# Reading a minibinder's interface with a phytase domain

The starting design is a 74-residue minibinder that lays a short strand along a strand of its target, a phytase domain-containing protein. Two binder helices rest on the target nearby, and a long loop joins the first helix to the strand.

Target sequence: MQIHVDDSTKSLNAADAEQLTLGLTASGNKGYEGLAYDSKGKRLFVARERDPVQIIEVRGFPRVNADAPGNLQVITDGKRDGKLSVRDLSSLQFDEASGHLLALSDESKRILELDTTGRPIGSGSLKEGDMGLSKSVPQAEGMAMDDEGTLYLVSEPNLFYVFRKP

Starting design: MTLEELEKIFREAQKALPSDQTVKPVETPPPSSSDSDSDDRWGMYAIYEMDDSPDDRRRRKRFWLLLLAALSLS

All structures and binding outcomes here are computed predictions, not laboratory measurements. Each mutant makes one substitution in the template, the best design so far, and is compared with it.

## The strand and its flanking helices

What does I47T, a smaller and more polar side chain in the binder's strand, do?

Result: The substitution is predicted to be tolerated, and the template stays. Binder Ile47 rests against target Tyr161, and so does Thr47. Both branch at the beta carbon, a shape that suits strands, which may explain why either serves.

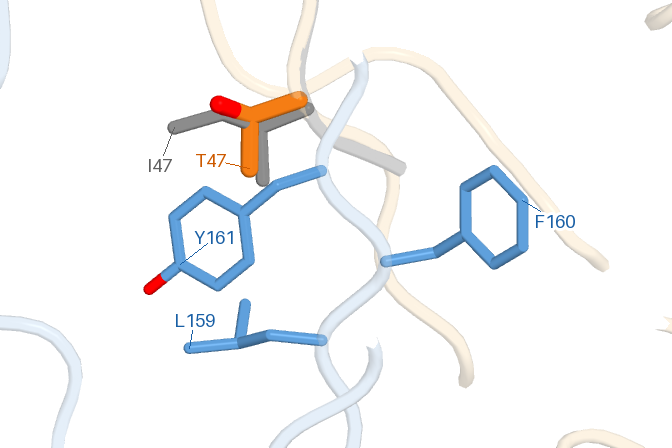
I47T near target Leu159, Phe160 and Tyr161, with the old side chain gray, the new one orange and target residues blue. Here and below, any dashes link polar atoms that lie close in one sampled model; some don't hold up in repeat predictions, and the text doesn't count them.

How does S72K, near the end of the second helix, fare?

Result: This mutant comes out behind in the prediction. Binder Ser72 only grazes target Gln93, Ala144 and Met145. Lys72 forms a hydrogen bond to the backbone of target Phe94, while binder Arg57 loses its salt bridge to target Glu156. Fitting a long, charged side chain here may cost more than the new bond returns.

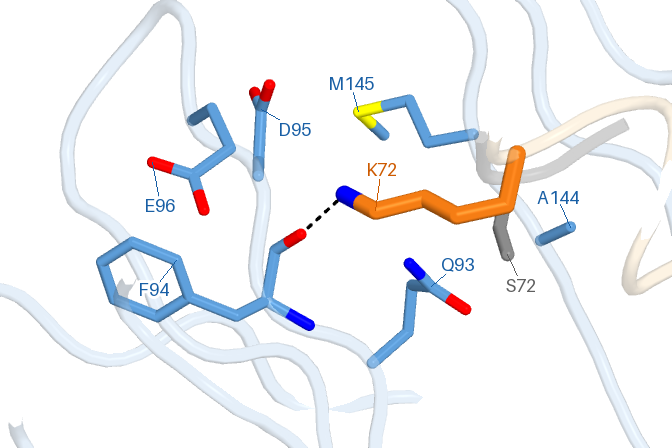
S72K with target Gln93, Phe94, Ala144 and Met145.

What follows when Y48R exchanges a ring in the strand for a positive charge?

Result: The change is predicted to be severely damaging. Binder Tyr48 pairs its backbone with target Phe160 and also lies against that residue. The mutant cannot be placed reliably, so its contacts are unknown, but arginine is plausibly a poor cover for this nonpolar surface.

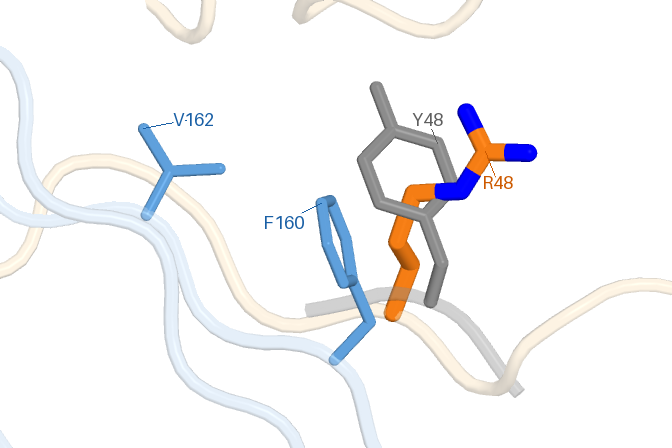
Y48R beside target Phe160 and Val162.

Does E12K, a charge reversal in the first helix, matter?

Result: It comes out behind in the prediction. Neither Glu12 nor Lys12 of the binder holds a lasting contact with the target. Elsewhere, binder Asp52 leaves target Asn158 and binder Leu6 meets target Phe160, but these shifts do not clearly explain the outcome.

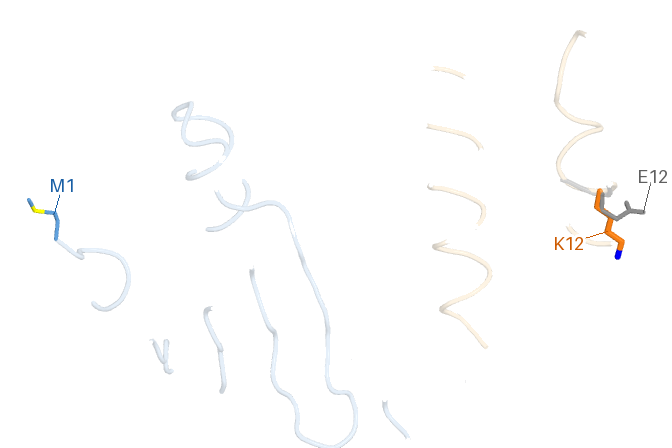
E12K with the target's Met1.

And what of I9L, which moves a side-chain branch in the same helix?

Result: The prediction is about level, so the template is kept. Binder position 9 has no consistent target contact with either residue. Binder Leu6 gains contact with target Tyr152 and Phe160, a reminder that additional contacts need not improve a design.

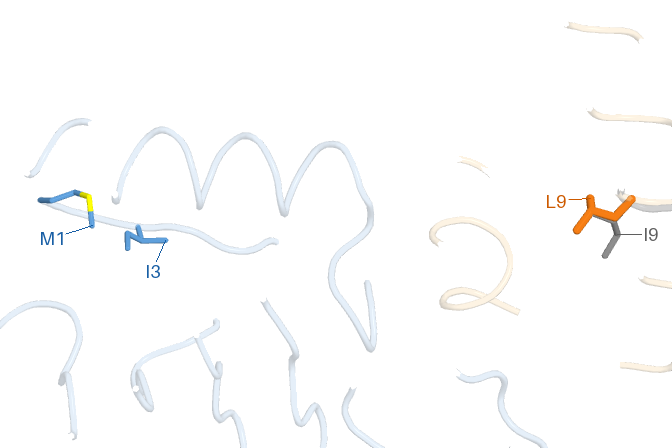
I9L with the target's Met1 and Ile3.

## The strand near target Arg164

What happens when M44R puts a charge near the beginning of the binder's strand?

Result: The mutant falls far behind in the prediction. Binder Met44 pairs its backbone with target Met131 and nestles against target Gly132, Leu133 and Phe163. Arg44 pairs with target Arg164 instead, bringing like charges together. Lost nonpolar packing, altered strand pairing and repulsion probably all contribute.

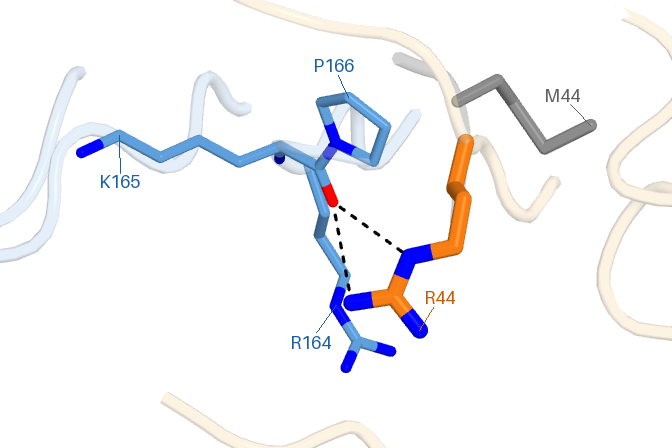
M44R near target Arg164, Lys165 and Pro166, with the old binder laid onto the new pose.

One position along, how does Y45D compare?

Result: It is predicted to be advantageous, and this mutant becomes the template. Binder Tyr45 pairs its backbone with target Val162, touches both Val162 and Arg164, and hydrogen-bonds to the arginine. Asp45 keeps the pairing and packing but forms a salt bridge with Arg164. That charge match is the likely benefit, although the backbone of binder Met1 also gains a hydrogen bond to target Tyr152.

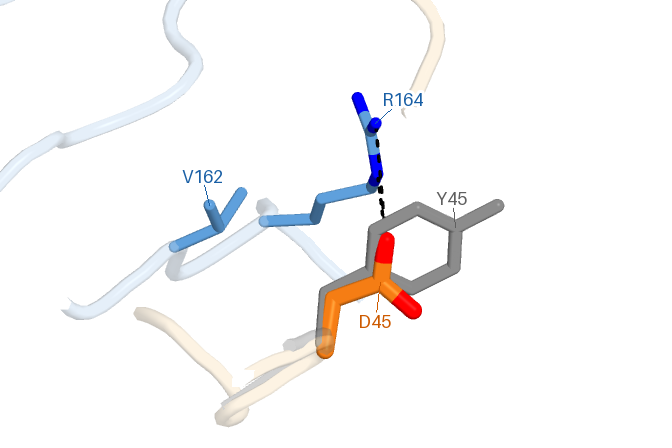
Y45D beside target Val162 and Arg164.

## The amino terminus, first helix and long loop

With Asp45 carried forward, what does M1W do at the binder's amino terminus?

Result: Tryptophan is predicted to be highly damaging. Binder Met1 uses its backbone to hydrogen-bond with target Asp146, Glu148, Tyr152 and Arg164, whereas the mutant has no dependable placement. Tryptophan offers the same backbone groups, so its large double ring may keep them from settling there.

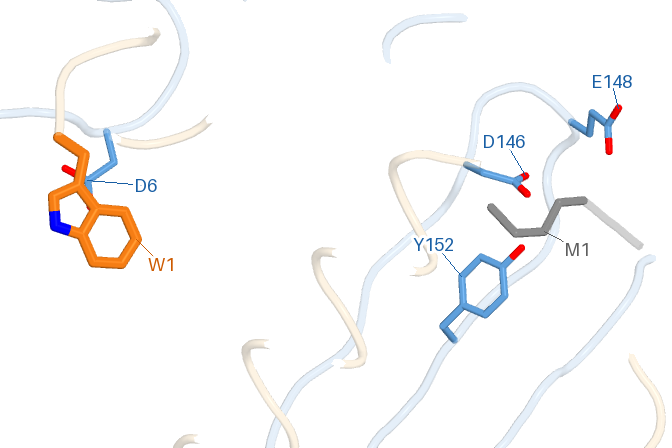
M1W laid onto the earlier design's pose, near target Asp146, Glu148 and Tyr152.

How does the first helix respond to L6Y?

Result: This mutant comes out far behind in the prediction. In the template, binder Leu6 leans on target Tyr152. With tyrosine, the model finds no convincing arrangement of the complex. A longer, rigid side chain with a polar tip may not fit between helix and target.

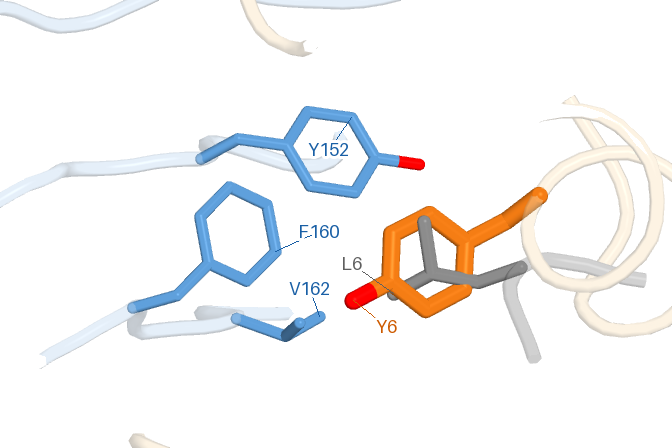
L6Y with target Tyr152, Phe160 and Val162.

What is the effect of P31D, in the long loop?

Result: It is predicted to be tolerated, leaving the template as it is. Binder Pro31 just brushes target Gly132, and Asp31 finds no regular partner. The position seems too peripheral for proline's rigidity or aspartate's charge to count for much.

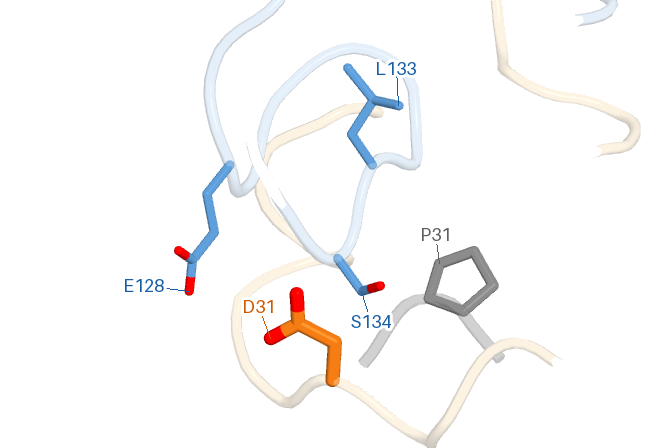
P31D near target Glu128, Leu133 and Ser134, with the old binder laid onto the new pose.

## The second helix and the interface edges

What comes of shortening a side chain in the second helix with L67V?

Result: The mutant comes out ahead in the prediction and becomes the template. Binder Leu67 touches target Phe160 in the starting design, but has no persistent contact in the Y45D template. Val67 makes that contact, while binder Leu68 gives up its own with Phe160. The smaller residue may let the helix sit more comfortably over the ring.

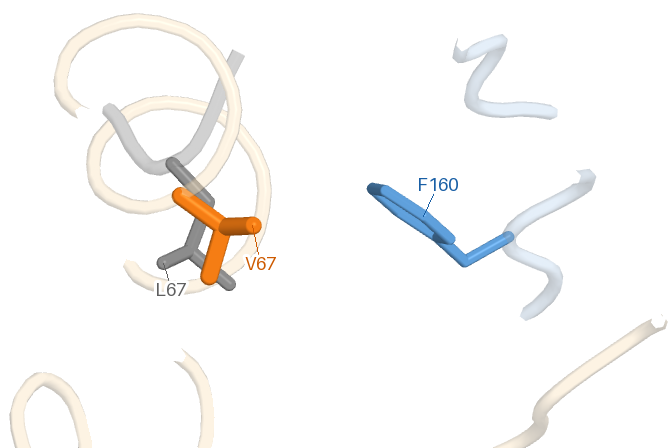
L67V beside target Phe160.

With Asp45 and Val67 in place, how does the neighbouring substitution L68Y turn out?

Result: It is predicted to be strongly damaging. Binder Leu68 fits against target Gly142, Met143, Ala144, Tyr152 and Val154. No trustworthy pose emerges for the mutant, and a reasonable inference is that tyrosine is too long or too polar for this largely hydrophobic patch.

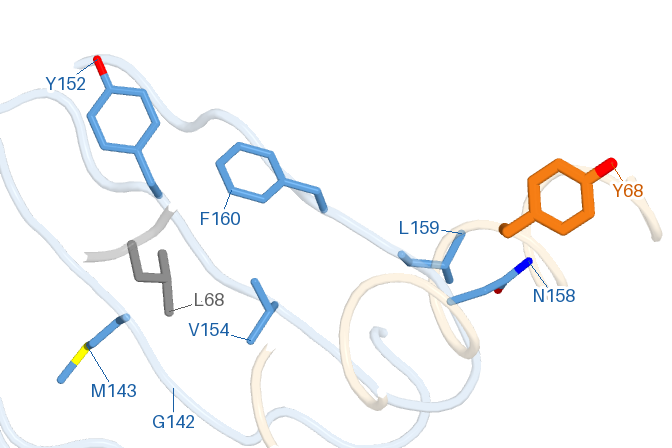
L68Y laid onto the earlier design's pose, among target Gly142, Met143, Tyr152, Val154 and Phe160.

A helical turn earlier, what does W64F, one aromatic residue for another, do?

Result: The prediction puts this mutant far behind. Binder Trp64 spans target Val154, Asn158, Leu159 and Phe160, while with phenylalanine the binder's position becomes uncertain. A single ring probably cannot cover the same surface, so sharing a chemical class does not make residues interchangeable.

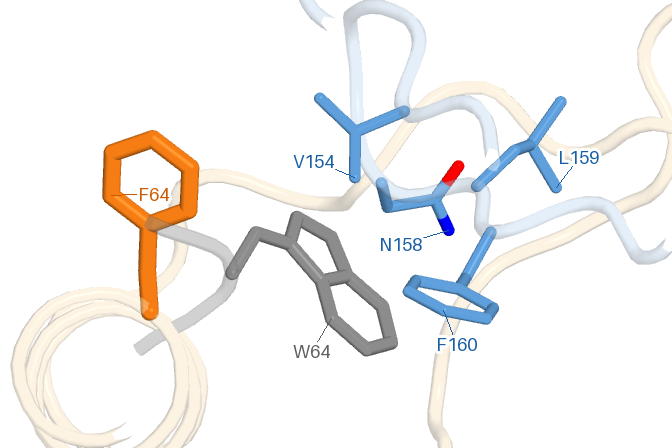
W64F laid onto the earlier design's pose, with target Val154, Asn158, Leu159 and Phe160.

What if R57A removes a charge from this helix?

Result: The prediction is essentially unchanged, and the template keeps its arginine. Binder Arg57 forms a salt bridge with target Glu156, and Ala57 offers no contact in its place. Water competes for charged groups, which may be why this pair adds little.

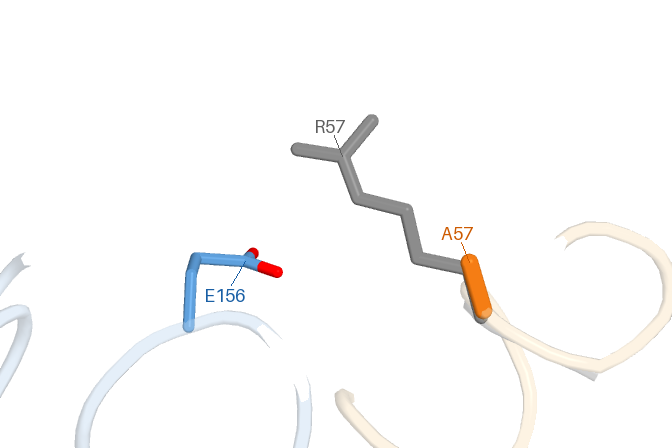
R57A with target Glu156.

Back at the amino terminus, how does M1F behave?

Result: Phenylalanine is predicted to be tolerated, though it is not carried forward. Binder Phe1 retains the backbone hydrogen bonds of Met1 and also rests on target Asp146. Elsewhere, binder Leu68 regains target Phe160 and binder Leu6 loses target Tyr152. Set beside M1W, this suggests that the trouble lies in tryptophan's size or shape, since a smaller aromatic ring is accommodated.

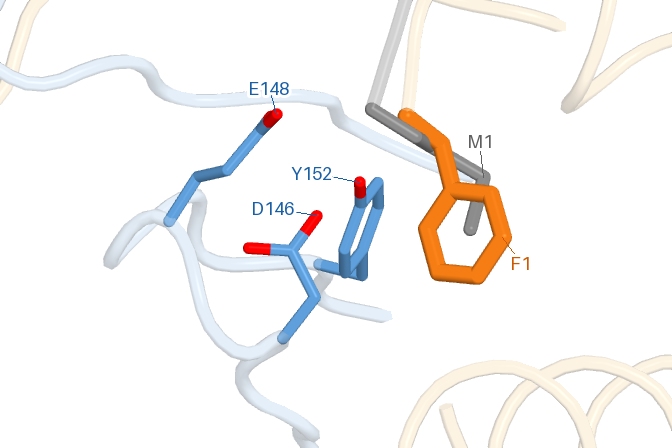
M1F near target Asp146, Glu148 and Tyr152.

Where does K61G, within the second helix, leave the design?

Result: It comes out behind in the prediction. Binder Lys61, salt-bridged to target Glu141 at the start, only skims it in this template, and Gly61 has no stable contact. Binder Asp52 also loses target Pro157 and Asn158, and binder Leu68 loses target Tyr152. Because glycine tends to destabilize helices, a looser helix may matter more here than the missing charge.

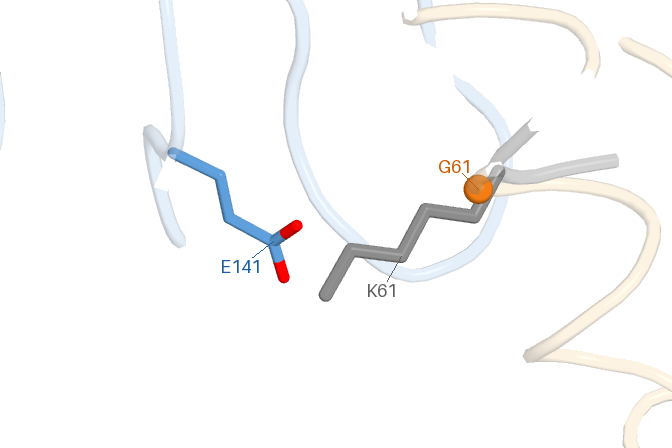
K61G with target Glu141.

## The whole interface

The best design carries Y45D and L67V. It comes out ahead of the starting design in the prediction, and its interface is modelled with confidence.

Final design: MTLEELEKIFREAQKALPSDQTVKPVETPPPSSSDSDSDDRWGMDAIYEMDDSPDDRRRRKRFWLLVLAALSLS

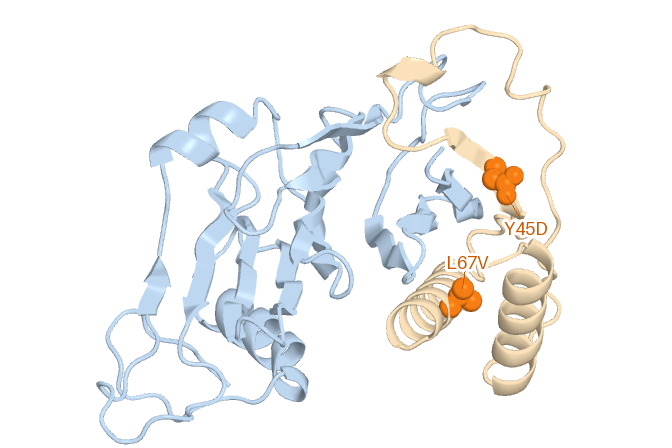
The whole final complex, with the target pale blue, the binder pale orange and the side chains from Y45D and L67V as orange spheres.

The predictions favor a binder strand that pairs with the target's backbone at Phe160, Val162 and Arg164. On that binder strand, they prefer nonpolar Met44 and aromatic Tyr48 to arginine, and an acidic Asp45 facing target Arg164. Binder position 47 accepts isoleucine or threonine. Just before the strand, binder Trp42 lies against a broad, largely hydrophobic surface, although no mutant tests its importance.

On the binder's helices, the predictions favor closely sized hydrophobic residues: a large Trp64, a compact Val67, and leucines at positions 6 and 68. Binder position 1 bonds through its backbone and accepts methionine or phenylalanine, while positions 9, 31 and 57 each tolerate the substitution tried. The changes to avoid, according to the predictions, are arginine at binder positions 44 or 48, tyrosine at 6 or 68, tryptophan at 1 and phenylalanine at 64, followed by the less costly glycine at 61 and lysine at 12 or 72.